Side-chain edits to a nanobody against a bacterial DUF1971 domain-containing protein

The starting design is a nanobody (VHH) modelled against strands, loops and a short helix of a bacterial DUF1971 domain-containing protein. All structures here are predicted, and all outcomes are computed at the binding interface rather than measured.

Target sequence: MNSLPDHVQQYSTSPVFTEETVPKGLLKNHNTKSGVWGLICVSEGELEYTIEDKEVHILNPNKKGVVEPEIKHHIKPLGSVSFYIKFFK

Starting design: QVQLQESGGGLVQAGGSLRLSCAASGNINDDWVLGWYRQAPGKEREFVAGIYLTATKSADSVKGRFTISRDNAKNTVYLQMNSLKPEDTAVYYCAAFDPSEFYQYWGQGTQVTVSS

In silico complex, binder last:
Amino acid sequence: MNSLPDHVQQYSTSPVFTEETVPKGLLKNHNTKSGVWGLICVSEGELEYTIEDKEVHILNPNKKGVVEPEIKHHIKPLGSVSFYIKFFK
Amino acid sequence: QVQLQESGGGLVQAGGSLRLSCAASGNINDDWVLGWYRQAPGKEREFVAGIYLTATKSADSVKGRFTISRDNAKNTVYLQMNSLKPEDTAVYYCAAFDPSEFYQYWGQGTQVTVSS
Repeated sequence: MNSLPDHVQQYSTSPVFTEETVPKGLLKNHNTKSGVWGLICVSEGELEYTIEDKEVHILNPNKKGVVEPEIKHHIKPLGSVSFYIKFFK
Repeated sequence: QVQLQESGGGLVQAGGSLRLSCAASGNINDDWVLGWYRQAPGKEREFVAGIYLTATKSADSVKGRFTISRDNAKNTVYLQMNSLKPEDTAVYYCAAFDPSEFYQYWGQGTQVTVSS
């Protein structure tokens, strides 16, 4: 996965999600809006982050997930997990 | 495009109660995550409470005092604030996260002032 570009700025952050509160839309392949980057931050546990047809990453408190604009991706909790997303544009 | 409009803020004495409302205009469905944040003078905006379907979560500083709820028929989210303290004084913002677009919308905020 690519790094966040130096020119984007954080404009928002999601609520904290758990394996019980993660929105269904994040568990299915979906695209981000044009020009919007995400940073998936895991506070506790593990999260599988899949970039369709390219990469699979296991995220944890020491490994964040970078979500590029317009890529198809989804996530999957791997047991108990707590995470949130920072949004940049 | 979704717009969020908060209401119900105001001045209240410590120990009192207040109910905030946030009406959403536009297409919001039950997979959106709705929430409340607050920003006190000189501080960063902080999470207060969130709701997804029937599941809720609150910040430790407000647990047992604040309750978030949602009325899907009215496209509205509420924050019931009880046992208010001067430390709860802040601008309260409604937020809505669209997971299909990976995007968060914000309201303009409503002032809550708790006098001692």

Numbering is sequential along each chain, with no antibody scheme. The binder's Asp31 and Val33 (CDR1), Tyr52 (CDR2) and Pro99 (CDR3) gather around target Pro23. Also in CDR3, Phe97 and Phe102 lie against target Leu26 and Phe87, while Glu101, Tyr103 and Tyr105 meet target Lys33. Every edit is made on the best binder so far, called the working design.

1. This design pairs Phe97→Tyr with Ser100→Arg. Phe97 rests against target Phe17, Leu26 and Phe87, while Ser100 only grazes target His30 and Asn31. The pair is inferior by the score and is dropped. No reliable pose emerges. A hydroxyl may be unwelcome among those nonpolar side chains, but the arginine could equally be responsible.

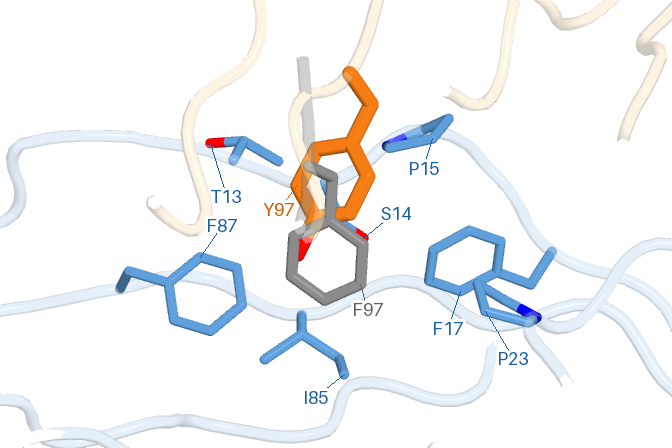
Phe97→Tyr, with the old side chain in gray, the new one in orange, and target residues including Phe17 and Phe87 in blue. The close-ups each come from a single predicted structure, whose polar contacts are dashed; some don't hold up in repeat predictions, and the text doesn't count them.

2. Val33→Ile enlarges a side chain that touches target Pro15, Phe17 and Pro23. Computed binding is about level, so valine stays. Isoleucine loses target Pro23 and the pose shifts: binder Tyr37 and Phe47 reach target Ser12 and Thr13, while the Tyr52 hydrogen bond and both phenylalanine contacts with target Leu26 disappear. Gains and losses plausibly cancel.

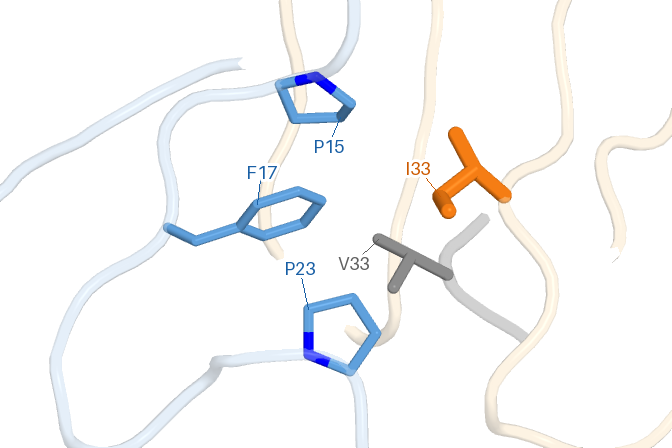
Val33→Ile beside target Pro15, Phe17 and Pro23.

3. Asp31→Gln replaces an acid that sits against target Pro23 and Lys24 and hydrogen-bonds to the backbone of Lys24 and Gly25. The calculation has no real preference, and aspartate remains. Glutamine finds no lasting contact, and binder Phe97 trades target Leu26 for Ser14. The contacts do not explain why losing those hydrogen bonds costs so little.

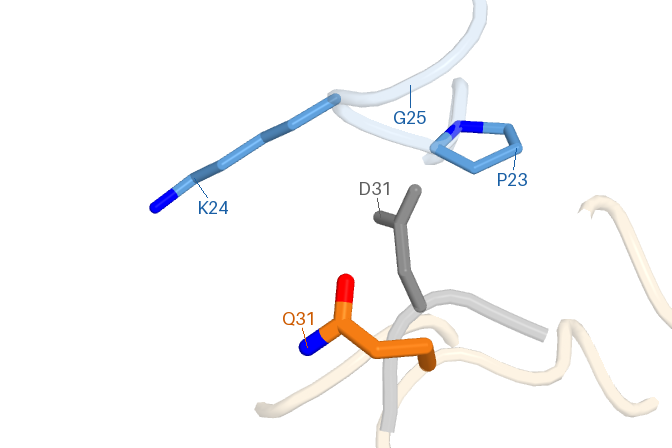
Asp31→Gln beside target Pro23, Lys24 and Gly25.

4. Asp31→His puts a ring where the carboxylate meets that same target backbone. This design is about as good a predicted binder as the working design and is not adopted. Its placement is uncertain, so there is no telling whether histidine takes over any contacts.

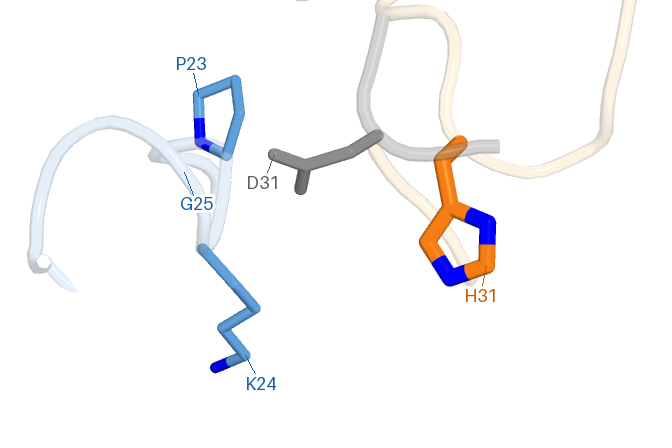
Asp31→His with target Pro23, Lys24 and Gly25.

5. Tyr52→Asp comes with Tyr103→Trp. Tyr52 lies along target Thr21, Val22 and Pro23 and hydrogen-bonds to the Lys24 backbone, while Tyr103 touches target Tyr11, Lys33 and Val36. Computed binding goes down, and neither edit is kept. The pose is unresolved. An acid at 52 might be repelled by nearby target Glu20, though the two effects cannot be separated.

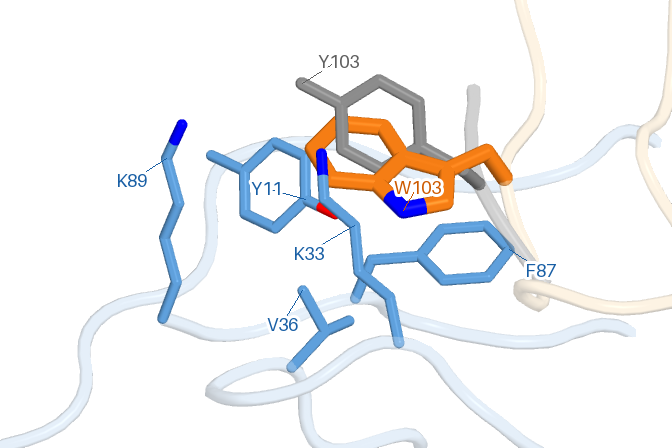
Tyr103→Trp among target residues including Tyr11, Lys33 and Val36.

6. Tyr103→Lys swaps the ring against target Tyr11, Lys33 and Val36 for a flexible, positive side chain. The score hardly moves, and tyrosine stays. No dependable pose is available, but tolerance of so different a residue suggests that the ring contributes little.

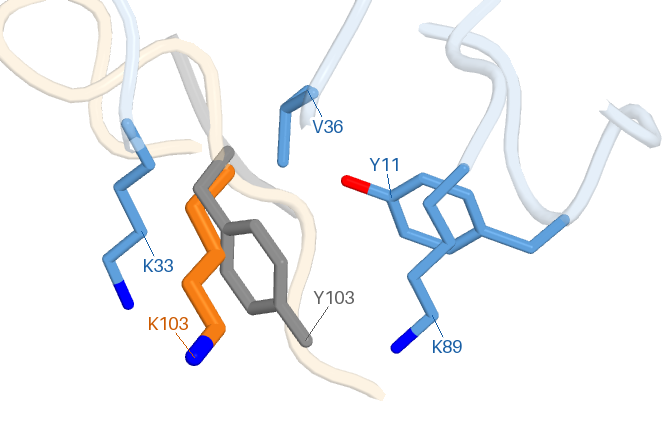
Tyr103→Lys, overlaid on the earlier pose, near target Tyr11, Lys33 and Val36.

7. Tyr103→Leu offers those same target neighbors a smaller, nonpolar group. It is neither favored nor disfavored by the calculation, leaving the working design unchanged. Leucine's contacts cannot be assigned, but its tie with lysine argues against a need for hydrophobicity here.

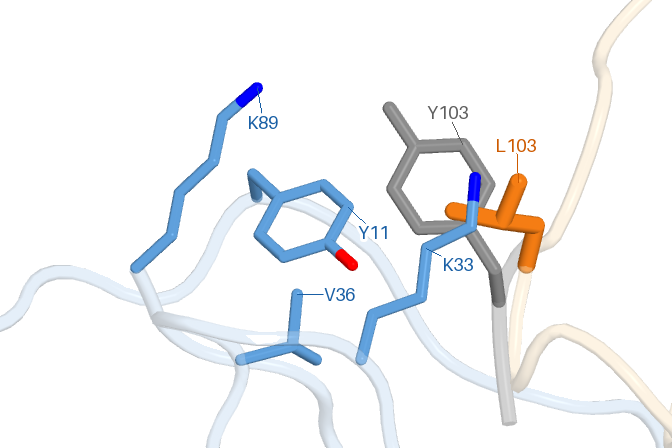
Tyr103→Leu near target Tyr11, Lys33, Val36 and Lys89.

8. Tyr52→Ile and Tyr103→Gln replace the rings that meet target Thr21 through Lys24 and target Tyr11, Lys33 and Val36, respectively. The result is a poorer predicted binder and is set aside. It has no trustworthy pose. Since position 103 has been tolerant, the branched isoleucine is the likelier culprit, although neither edit is tested alone.

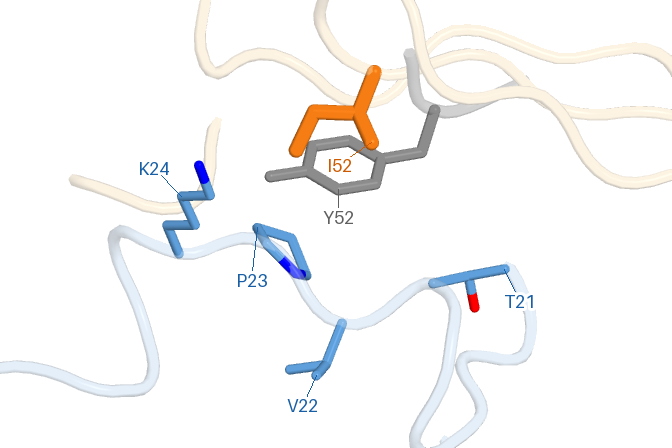
Tyr52→Ile beside target Thr21, Val22, Pro23 and Lys24.

9. Tyr52→Lys changes just the residue that lies along target Thr21, Val22 and Pro23 and bonds to the Lys24 backbone. Computed binding goes up sharply, and this becomes the working design. Lysine keeps the packing without the hydrogen bond. Its slender chain may fit the loop better, and its charge may suit nearby target Glu20, though no salt bridge appears. CDR3 also adjusts: Phe97 trades target Leu26 for Ser14, Phe102 trades target Ile85 for His30, and Glu101 stops packing against target Lys33. Binder Asp60 approaches the like-charged target Glu44, so the contacts explain the large gain only partly.

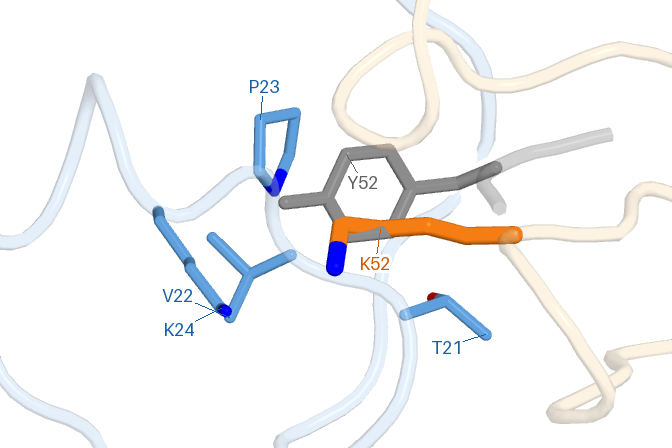
Tyr52→Lys beside target Thr21, Val22, Pro23 and Lys24.

10. Phe97→Val shrinks a residue that now covers target Ser14, Pro15, Phe17 and Phe87. The calculation strongly disfavors it, and phenylalanine is retained. The model settles on no clear pose. Valine is probably too short to span this largely nonpolar patch.

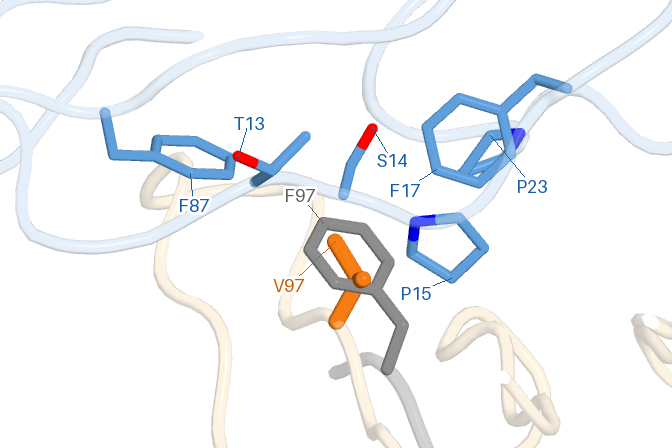
Phe97→Val facing target residues including Pro15, Phe17 and Phe87.

11. Asp31→Ser shortens and neutralizes the side chain that touches target Pro23 and bonds to the Lys24 and Gly25 backbone. This design is far inferior by the score and is discarded. It cannot be placed reliably. Aspartate is well suited to capping the exposed backbone NH groups at the start of a helix. Since glutamine and histidine were tolerated alongside Tyr52, that cap may matter more once Lys52 is present.

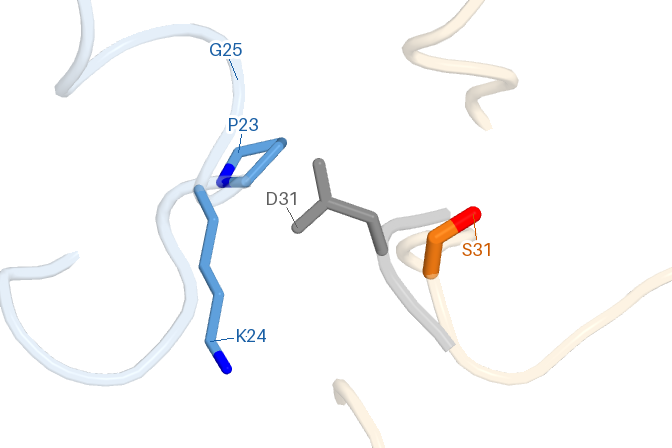
Asp31→Ser next to target Pro23, Lys24 and Gly25.

12. Tyr103→Lys returns in the Lys52 background, where the tyrosine only brushes target Tyr11 and Ser12. Computed binding is essentially unchanged, and the edit is not carried forward. Lysine makes no persistent contact, consistent with a position at the edge of the interface.

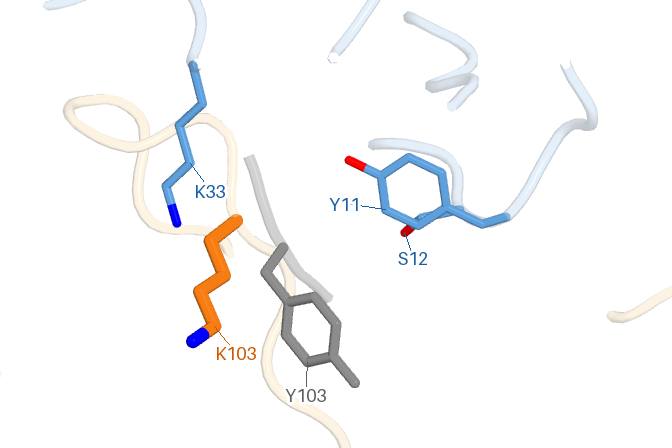
Tyr103→Lys with target Tyr11, Ser12 and Lys33.

13. Ala55→Arg is combined with Phe97→Ala. Ala55, in CDR2, touches target Glu20, and Phe97 covers the patch around target Phe17 and Phe87. This is a much poorer predicted binder, so both edits are dropped. The pose is undetermined. Loss of the ring would fit the valine result, but a cost from arginine cannot be excluded.

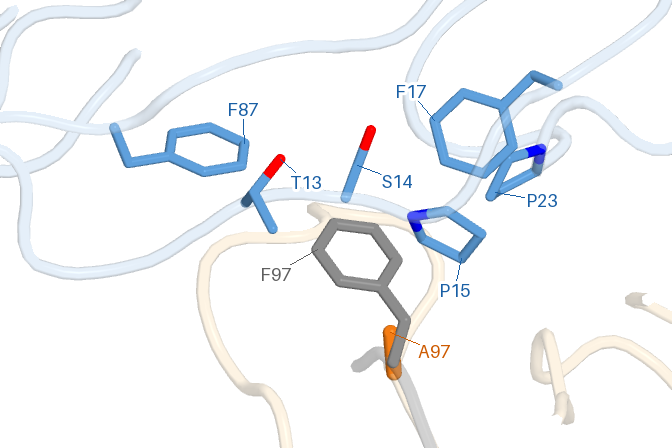
Phe97→Ala, overlaid on the earlier pose, with target residues including Pro15, Phe17 and Phe87.

14. Asp31→Trp brings a bulky aromatic to where aspartate bonds to the backbone of target Lys24 and Gly25. Computed binding goes down steeply, and aspartate stays. No convincing pose results. With both small serine and large tryptophan costly in this background, the missing carboxylate is a likelier cause than size alone.

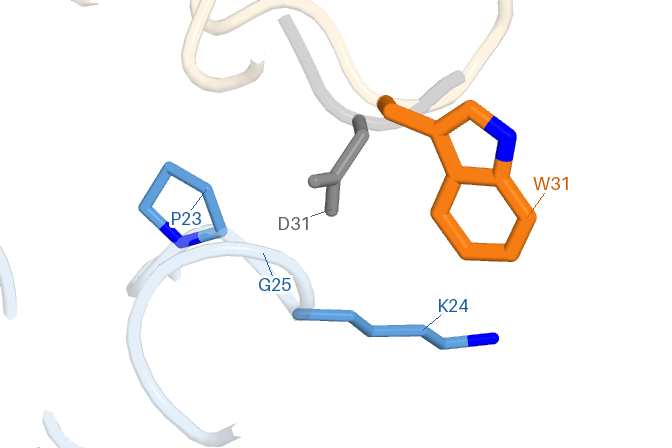
Asp31→Trp, overlaid on the earlier pose, beside target Pro23, Lys24 and Gly25.

15. Phe102→Asp puts a small acid in place of a ring lying against target His30, Thr32 and Phe87. The edit is favored by the calculation and joins Lys52 in the working design. Aspartate hydrogen-bonds to target His30 and still touches Phe87. This partly polar site may suit a compact residue better than a large hydrophobic one.

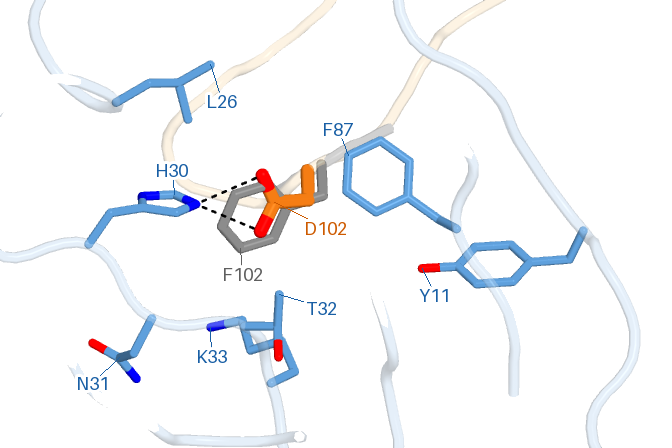
Phe102→Asp among target residues including His30, Thr32 and Phe87.

16. Asp102→Gly removes the side chain that meets target His30 and Phe87. The two designs are about equal by the score, so aspartate is kept. Glycine instead hydrogen-bonds through its backbone to target Ser12. That bond may compensate, or the previous gain may have come mainly from removing phenylalanine.

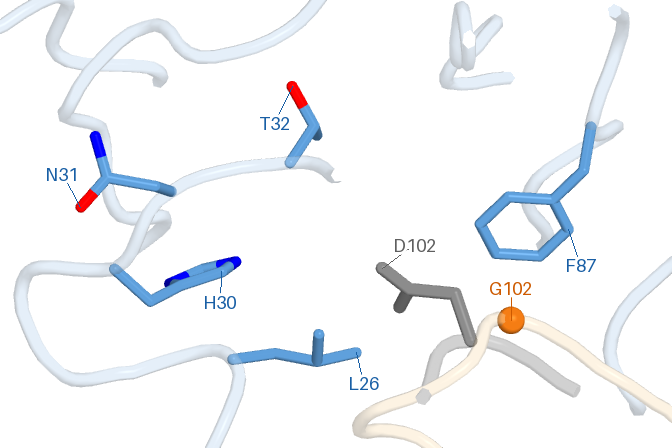
Asp102→Gly near target residues including His30, Thr32 and Phe87.

17. Tyr103→His accompanies Gln104→Met. Tyr103 now has no stable target contact, while Gln104 hydrogen-bonds to the backbone of target Thr13. The pair gives a better predicted binder, and both edits enter the working design. Histidine also lacks a steady partner, whereas methionine lies against target Ser14 and Pro15. That new packing is a plausible source of the gain, but neither edit is isolated.

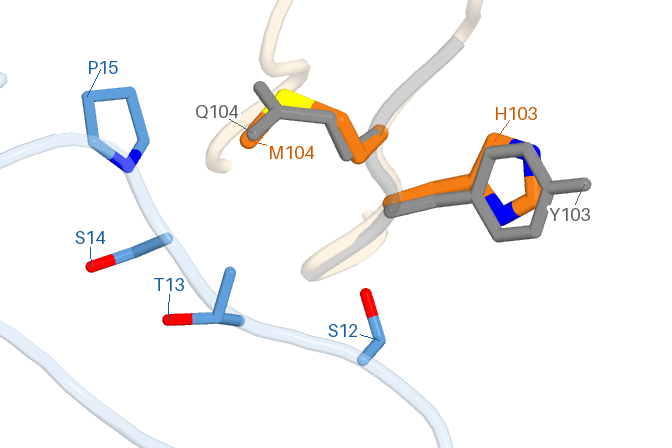
Gln104→Met and Tyr103→His with target Ser12, Thr13, Ser14 and Pro15.

18. Ala55→Met lengthens the side chain touching target Glu20. Computed binding holds roughly steady, and alanine remains. Methionine meets the same glutamate and nothing new, so its extra length seems to go unused.

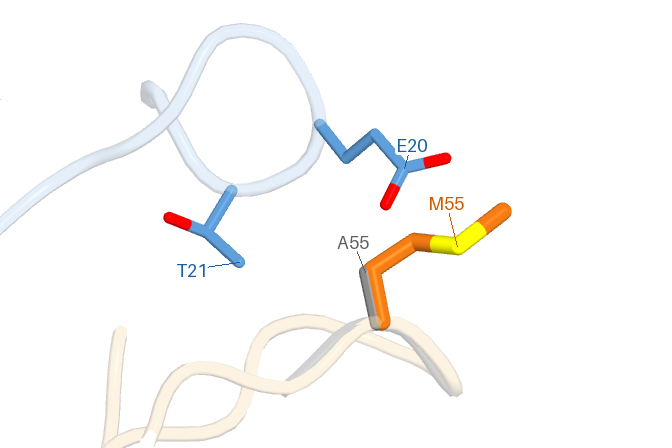
Ala55→Met beside target Glu20 and Thr21.

The best design overall carries Tyr52→Lys, Phe102→Asp, Tyr103→His and Gln104→Met. It is far superior to the start by the score, and its interface is predicted with confidence.

Final design: QVQLQESGGGLVQAGGSLRLSCAASGNINDDWVLGWYRQAPGKEREFVAGIKLTATKSADSVKGRFTISRDNAKNTVYLQMNSLKPEDTAVYYCAAFDPSEDHMYWGQGTQVTVSS

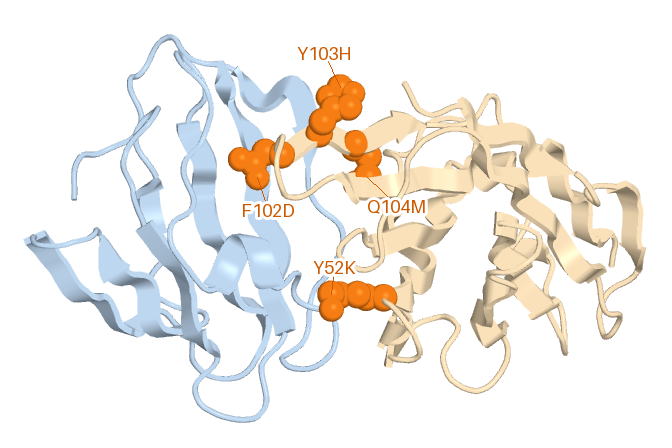
The whole final complex, with the target in pale blue, the binder in pale orange, and side chains that differ from the start as orange spheres.

Against this target, the predictions favor a nonpolar center, with binder Val33 and Phe97 over target Pro15 and Phe17, flanked by Lys52 along target Thr21 to Pro23 and Asp31 at the start of the target helix. They prefer a small residue at 102, aspartate or glycine, and favor Met104 against target Pro15, at least together with His103. In the final model, binder Phe47 and Lys57 also meet target Val16, and Glu101 forms a salt bridge with target Lys33, though these positions go untested.

Position 103 appears permissive, and isoleucine at 33 or methionine at 55 adds nothing to computed binding. What the predictions most clearly disfavor is shrinking Phe97 or, once Lys52 is in place, giving up Asp31.